Biochemist: The target is a response regulator transcription factor from Enterococcus faecium: MSGLRSGAEDYITKPFDLEELLARVEVVLRRNGKSSSNKLLKWKYIEINEKTRAVTARNQAVSLTPKEYELLLYLIRNKAIILPREKIYQKIWGREEEPNSRTLDLHIQRIRNKLQLGQDLRTIYGVCYLLEG

The starting antibody Fv, numbered sequentially along each chain, is: VH: EVQLQESGPSLVKPSQTLSLTCSVTGDSISKLAISWIRKFPGNKLEYMGYIDEDGGTQYHPSLKSRISITRDTSKNQHYLQLSSVTTEDTATYYCANYLLEYWGEGTLVTVSA VL: DIVLTQSPATLSVTPGDSVSLSCRASQSIQYELHWYQQKSHESPRLLIKYARRLESGIPSRFSGSGSGTDFTLSINSVETEDFGMYFCQQSLYFPTTFGGGTKLEIK

Co-folded model of the target and the binder:
Amino acid sequence: MSGLRSGAEDYITKPFDLEELLARVEVVLRRNGKSSSNKLLKWKYIEINEKTRAVTARNQAVSLTPKEYELLLYLIRNKAIILPREKIYQKIWGREEEPNSRTLDLHIQRIRNKLQLGQDLRTIYGVCYLLEG
Amino acid sequence: EVQLQESGPSLVKPSQTLSLTCSVTGDSISKLAISWIRKFPGNKLEYMGYIDEDGGTQYHPSLKSRISITRDTSKNQHYLQLSSVTTEDTATYYCANYLLEYWGEGTLVTVSA
Amino acid sequence: DIVLTQSPATLSVTPGDSVSLSCRASQSIQYELHWYQQKSHESPRLLIKYARRLESGIPSRFSGSGSGTDFTLSINSVETEDFGMYFCQQSLYFPTTFGGGTKLEIK
């Protein structure tokens, strides 16, 4: 678990990184959580709390595996941009695994099903993906 | 090289629970996502549901009240249970990987009094 | 649920003929259409995925085309081993659904 707090840098408990401005000591963080779009990502009917990694679709909680979560997050952050399959694979799986199209295909179909994305996630010419925005 | 093989009783009485096993061999894929599909007399195929690598499931809405898909990763086995069966559940049952790229041999289950 | 309508229901041909099998979706499924062959007493065999991608090990005489709602599986110069049932399957919407099949038989 990368617990990245604090901050500051610092450092000491970061499951978290560069976190940025601060709860145990911070009522301000609680209020920033209310107004903090950096921690709550929204797209159409999907909401992601990046701090807790909680995902809801149409106001219902959705359970995603870690890679499904990372893939969804990447697609939402790049909504309305046509993404080649190779670029998506490299971003989510990097060089740590041997690339294969089966892995990406599995995860795309799974998030489509779990989130009921339908036409909102488009396959472009069979080689690219586009999340509508 | 992954191989899938279904097993279980070929005859089940109405109102009982149909129970099938899918055995996965040929690769150490204890976390492989597995789908269950059935083929009715007359060649109609119906997707039943799946279990993913983390044990999460999703079922065909028409079966959701009667179906359970589970697994035992230590044995590389996946299980299908369908409760309260009727003669309309007579079909050949297949397991396959999630993307339906490779399928088991299928097993015919007849529901008859 | 997405309905896939395959036509014709039966296609009788002589080896060497070239044929086309049709699959029509009740609403757009983009490129999320896959083709399977099933011979008697065998399991389905994936031929084409994502409308156009030939699966490894499948002869090049098989090809797929189409997008949206209208899709075609083509077999150039049918061989005796090609006779059997052909199904299409969509994967855009859950639950995934299959067409009713086309039987390719010897004339």
């Amino acid at each position: 678990m990368s617990g990245l707090r604090s901050g500051a840098e610092d450092y000491i408990t970061k499951p978290f990184d560069l976190e940025e401005l601060l709860a145990r000591v911070e009522v301000v963080l609680r209020r920033n959580g209310k107004s903090s779009s950096n921690k709550l990502l929204k797209w159409k009917y999907i909401e992601i709390n990046e701090k807790t990694r909680a995902v809801t679709a149409r106001n219902q909680a959705v359970s995603l595996t870690p890679k499904e979560y990372e893939l969804l997050l990447y697609l939402i952050r790049n909504k309305a941009i046509i993404l080649p399959r190779e670029k998506i694979y490299q971003k989510i799986w990097g060089r740590e695994e041997e690339p294969n199209s089966r892995t990406l295909d599995l995860h795309i179909q799974r998030i489509r099903n779990k989130l009921q994305l339908g036409q909102d996630l488009r396959t472009i010419y069979g080689v690219c993906y586009l999340l509508e925005g | 090289e992954v191989q899938l093989q279904e097993s279980g009783p070929s005859l089940v009485k109405p109102s009982q629970t149909l129970s099938l096993t899918c055995s996965v061999t040929g690769d150490s894929i204890s976390k492989l996502a597995i789908s269950w599909i059935r083929k009715f007399p007359g060649n109609k195929l119906e997707y039943m549901g799946y279990i993913d690598e983390d044990g999460g499931t999703q079922y065909h809405p028409s079966l959701k009240s009667r179906i359970s898909i589970t697994r035992d990763t230590s044995k590389n086995q996946h299980y299908l249970q369908l409760s309260s069966v009727t003669t309309e559940d007579t079909a050949t049952y297949y397991c396959a990987n999630y993307l339906l790229e490779y399928w088991g041999e299928g097993t015919l289950v007849t529901v008859s009094a | 649920d997405i309905v896939l309508t395959q036509s014709p229901a039966t296609l009788s041909v002589t080896p060497g003929d070239s044929v086309s099998l049709s699959c029509r979706a009740s609403q757009s499924i983009q490129y999320e259409l896959h083709w399977y062959q099933q011979k008697s007493h065998e399991s389905p065999r994936l031929l084409i995925k994502y409308a156009r991608r030939l699966e490894s090990g499948i002869p090049s005489r098989f090809s797929g085309s189409g997008s949206g709602t209208d899709f075609t599986l083509s077999i150039n110069s049918v061989e005796t081993e090609d006779f059997g049932m052909y199904f299409c399957q969509q994967s855009l919407y859950f639950p995934t659904t299959f067409g009713g099949g086309t039987k390719l038989e010897i004339k």

Structural biologist: All structures and effects of sequence changes here are inferred from computed predictions, not measured.

Biochemist: What does heavy-chain Y98W do? This CDR-H3 tyrosine lies against target L106, Q109 and R110, hydrogen-bonding to N113 and the Q109 backbone.

Structural biologist: Predicted binding is far weaker, with no reliable pose. Tryptophan may not fit this arrangement, and it lacks tyrosine's hydroxyl.

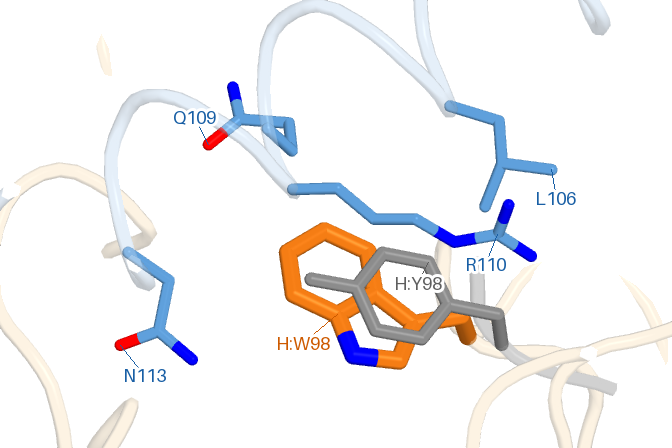
Heavy-chain Y98W beside target L106, Q109, R110 and N113, with the old side chain gray, the new orange and target residues blue. These views use one predicted model apiece and draw its polar contacts as dashes; the text follows the consensus of the predictions, so the two can differ.

Biochemist: And heavy-chain Y98R, at the same spot?

Structural biologist: It is a much poorer predicted binder, with no trustworthy placement. A positive charge near target R110 is plausibly unwelcome.

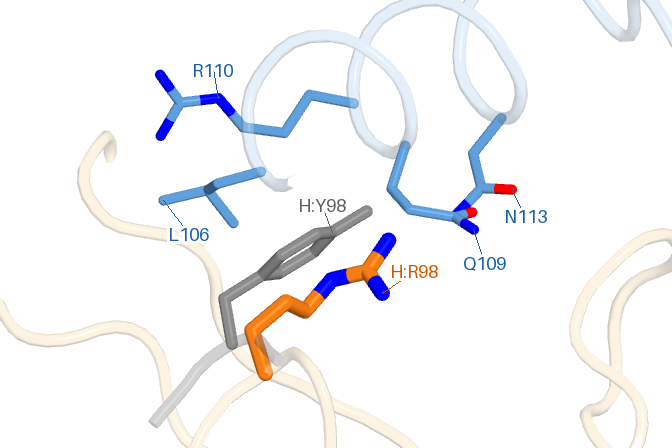
Heavy-chain Y98R with target L106, Q109, R110 and N113.

Biochemist: Light-chain E32, in CDR-L1, forms a salt bridge with target R112 and a hydrogen bond with T123. What about E32D?

Structural biologist: Predicted binding drops sharply, and the pose becomes uncertain. Aspartate keeps the charge but is one carbon shorter, so reach may matter.

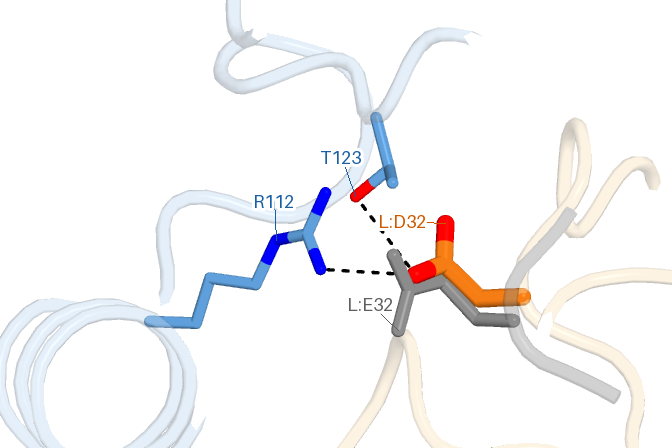
Light-chain E32D with target R112 and T123.

Biochemist: Heavy-chain E101, in CDR-H3, pairs with target R102. How does E101W fare?

Structural biologist: It is a far poorer predicted binder, without a dependable pose. Losing the charge that complements the arginine is a likely cause.

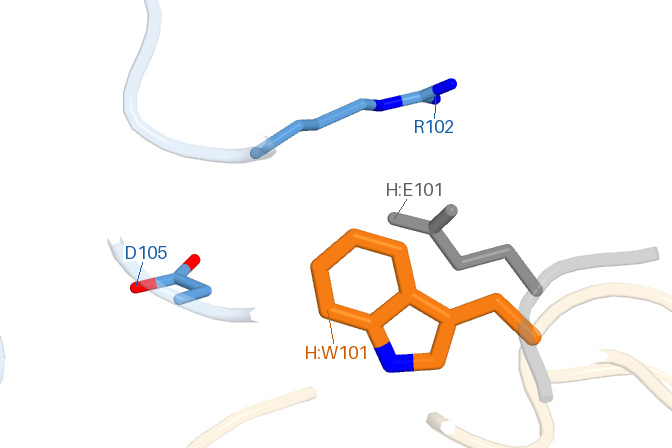
Heavy-chain E101W near target R102 and D105.

Biochemist: Suppose heavy-chain E101T comes with L99V, whose leucine touches target D105, L106 and Q109?

Structural biologist: Predicted binding is much weaker, and no convincing pose emerges. Both side chains shorten and the acid disappears, but their effects can't be separated. The starting design remains the parent.

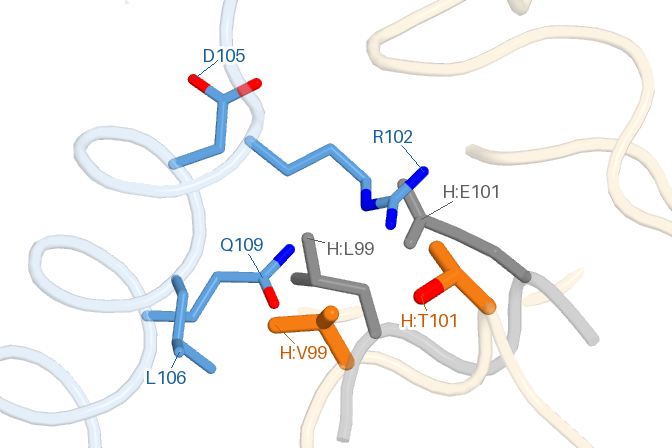
Heavy-chain L99V and E101T with target R102, D105, L106 and Q109.

Biochemist: Next come heavy-chain G56I and light-chain L92F. The CDR-H2 glycine has no consistent contact, while the CDR-L3 leucine rests on target R112 and G118.

Structural biologist: This variant is a far better predicted binder and becomes the parent. Light-chain F92 keeps those neighbors and adds target Q119, while heavy-chain I56 only grazes T65 and R110. The pose shifts: heavy-chain D52 leaves its like-charged neighbor, target E68, and switches its salt bridge from K114 to R110. Heavy-chain E53 trades target R110 for a hydrogen bond to T103. The rearrangement may explain the gain, though neither edit can be credited alone.

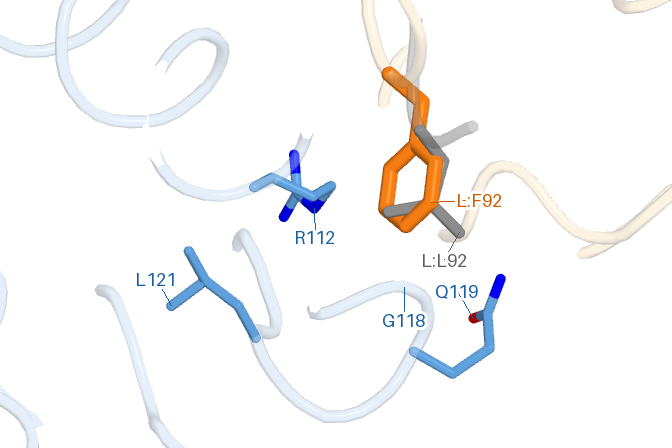
Light-chain L92F with target R112, G118, Q119 and L121.

Biochemist: What does heavy-chain Y98W do in this parent? The tyrosine now touches target R102, D105 and L106 and hydrogen-bonds to Q109.

Structural biologist: Predicted binding is stronger, so the edit is kept. Tryptophan covers all four residues, and heavy-chain Q58 gains contact with target R110. The shifted pose presumably offers a broad ring the room on this helix that the starting pose did not.

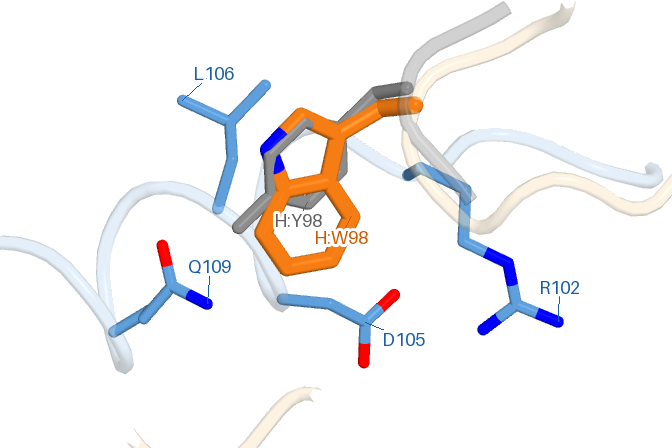
Heavy-chain Y98W against target R102, D105, L106 and Q109.

Biochemist: How about light-chain E32P with R53I? The glutamate still engages target R112 and T123, and the CDR-L2 arginine lies on Y125, hydrogen-bonding to its backbone.

Structural biologist: That gives a poorer predicted binder. Proline still touches target T123 and isoleucine Y125, but the salt bridge and both hydrogen bonds are gone. Those losses, or proline's constraint on the loop, could be responsible.

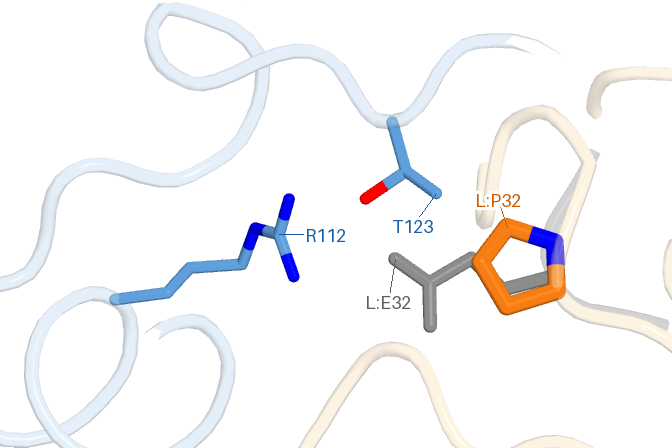
Light-chain E32P with target R112 and T123.

Biochemist: Take heavy-chain W98Y together with light-chain Y93N. The tryptophan spans its four helix residues, and the CDR-L3 tyrosine contacts target R112 and N113.

Structural biologist: Predicted binding is far weaker. Heavy-chain Y98 hydrogen-bonds to target Q109 but misses R102, and light-chain N93 merely brushes Q109 and R112. One edit reverses an earlier gain, and the smaller asparagine probably adds to the loss.

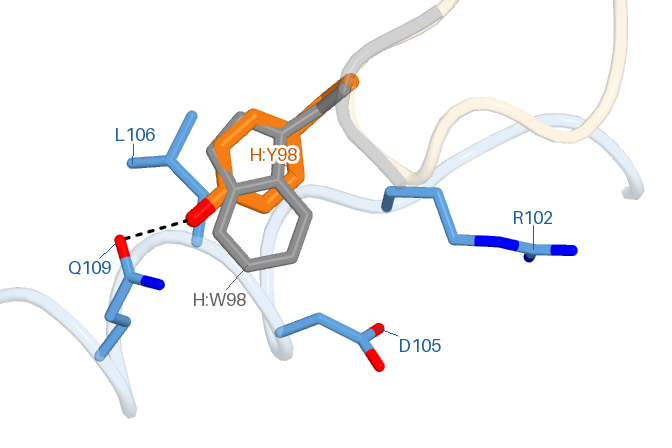
Heavy-chain W98Y with target R102, D105, L106 and Q109.

Biochemist: And heavy-chain K31W plus L99E? The CDR-H1 lysine has no regular partner, and the leucine now leans on target R102.

Structural biologist: The variant is a poorer predicted binder. Heavy-chain W31 finds no lasting contact, although E99 forms a salt bridge with target R102. That arginine also ends up near light-chain R53, a like charge, which loses its hydrogen bond to target Y125. These changes may outweigh the new bridge, but either edit could be the cause.

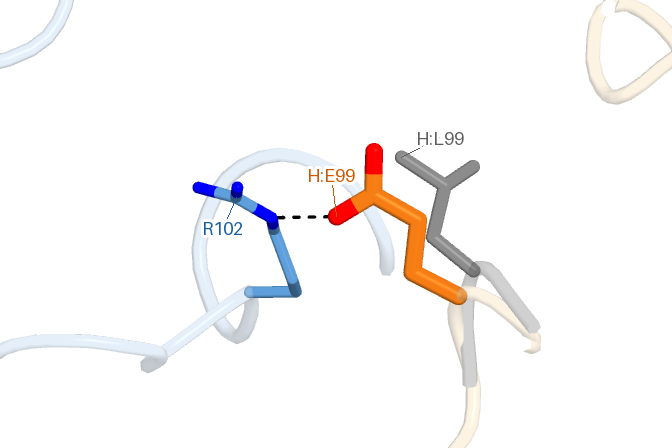
Heavy-chain L99E beside target R102.

Biochemist: What about light-chain Y93L alone, replacing the ring against target R112 and N113?

Structural biologist: It is a better predicted binder and takes over as the parent. Leucine touches the same two residues, so the contacts don't explain the gain. A compact nonpolar side chain may simply fit more comfortably.

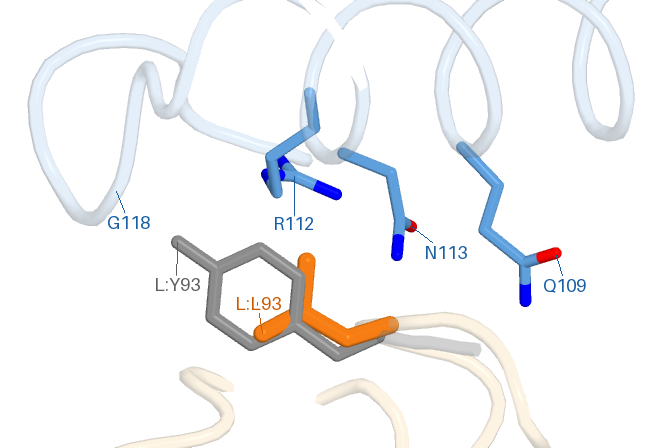
Light-chain Y93L with target Q109, R112, N113 and G118.

Biochemist: Then heavy-chain W98I, where the ring covers target R102, D105, L106 and Q109?

Structural biologist: Predicted binding falls steeply. Isoleucine reaches only R102 and L106, and heavy-chain D52 and E53 lose their packing against the same helix. Being nonpolar is apparently not enough here without a broad surface.

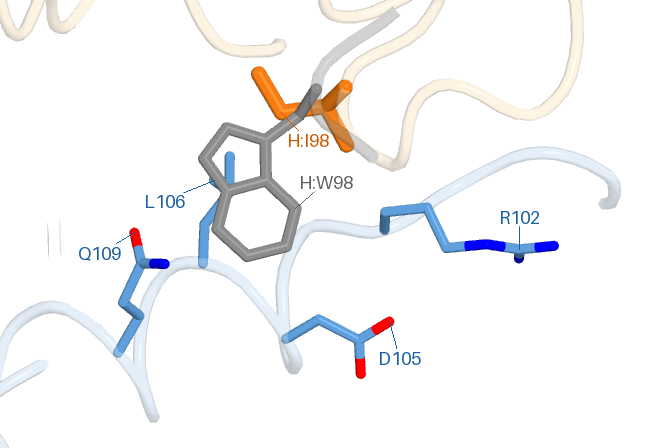
Heavy-chain W98I with target R102, D105, L106 and Q109.

Biochemist: Light-chain Y50, in CDR-L2, sits against target T123, Y125 and G126. What does Y50H do?

Structural biologist: Predicted binding is about the same, and the parent stays. Histidine keeps Y125 and G126 but loses T123, and light-chain E32 loses its salt bridge with target R112. A smaller ring seems sufficient, and that bridge may be dispensable in this pose.

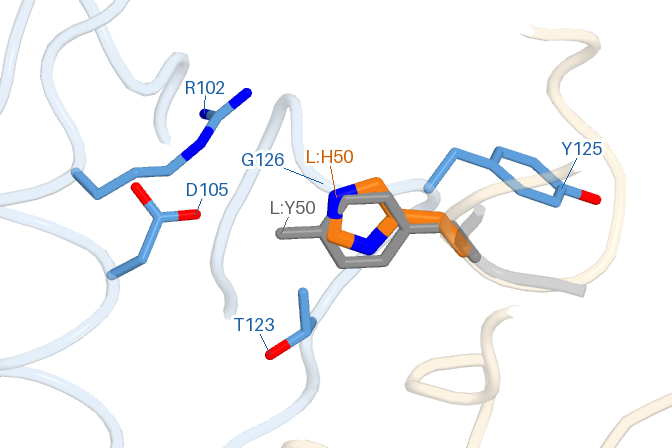
Light-chain Y50H near target R102, D105, T123, Y125 and G126.

Biochemist: And heavy-chain Y50H with I56T? In CDR-H2, the tyrosine hydrogen-bonds to target R110, and the isoleucine skims T65 and R110.

Structural biologist: This is a much poorer predicted binder. Histidine touches target L106 instead of bonding to R110, which threonine only just reaches. A loosened hold on that arginine is a plausible reason, though the edits aren't separated.

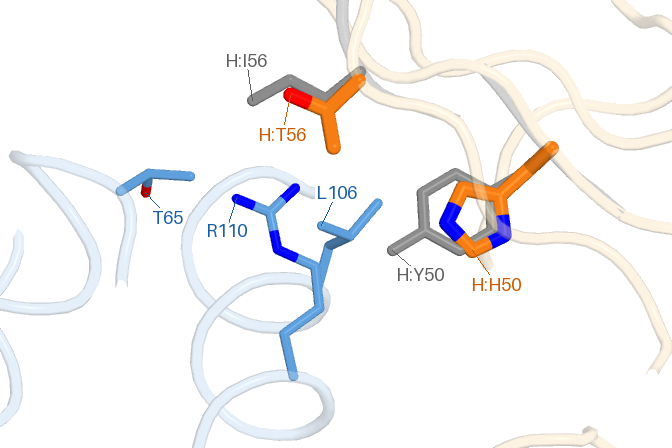
Heavy-chain Y50H and I56T with target T65, L106 and R110.

Biochemist: Which design comes out best overall?

Structural biologist: The one carrying heavy-chain G56I and Y98W with light-chain L92F and Y93L. It is a far better predicted binder than the start, with a confidently modelled interface: VH: EVQLQESGPSLVKPSQTLSLTCSVTGDSISKLAISWIRKFPGNKLEYMGYIDEDGITQYHPSLKSRISITRDTSKNQHYLQLSSVTTEDTATYYCANWLLEYWGEGTLVTVSA VL: DIVLTQSPATLSVTPGDSVSLSCRASQSIQYELHWYQQKSHESPRLLIKYARRLESGIPSRFSGSGSGTDFTLSINSVETEDFGMYFCQQSFLFPTTFGGGTKLEIK

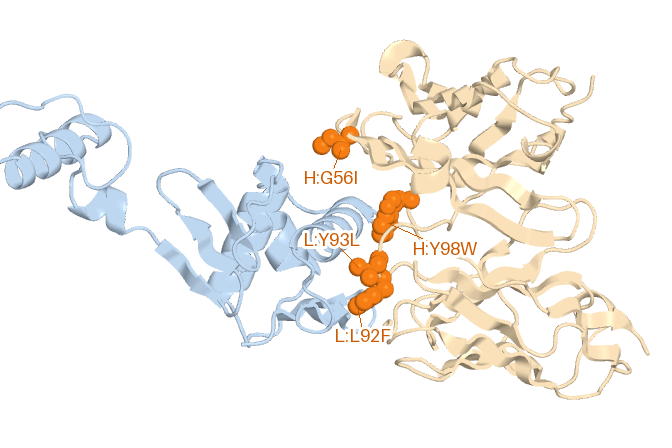
The final complex, with the target pale blue, the binder pale orange and changed side chains as orange spheres.

Biochemist: So what does this target want from a binder?

Structural biologist: In the final pose, the predictions favor tryptophan at heavy-chain 98, spread across target R102, D105, L106 and Q109. Around it, the favored design answers the target's arginines with acids: heavy-chain E101 for R102, heavy-chain D52 for R110 and light-chain E32 for R112. Heavy-chain Y50 also hydrogen-bonds to target R110.

In CDR-L3, the predictions favor leucine at light-chain 93, against target R112 and N113. Phenylalanine at light-chain 92 and isoleucine at heavy-chain 56 are supported only as a pair. Light-chain S28 and Q30 hydrogen-bond to target Q119, while light-chain Y31 and Y50 meet target Y125, with histidine tolerated at 50.

The predictions argue against shrinking heavy-chain 98, shortening light-chain E32, removing the acid at heavy-chain 101, or changing heavy-chain Y50 and I56 together to smaller polar residues. An added salt bridge guarantees nothing, and a side chain disfavored in one pose can be favored in another.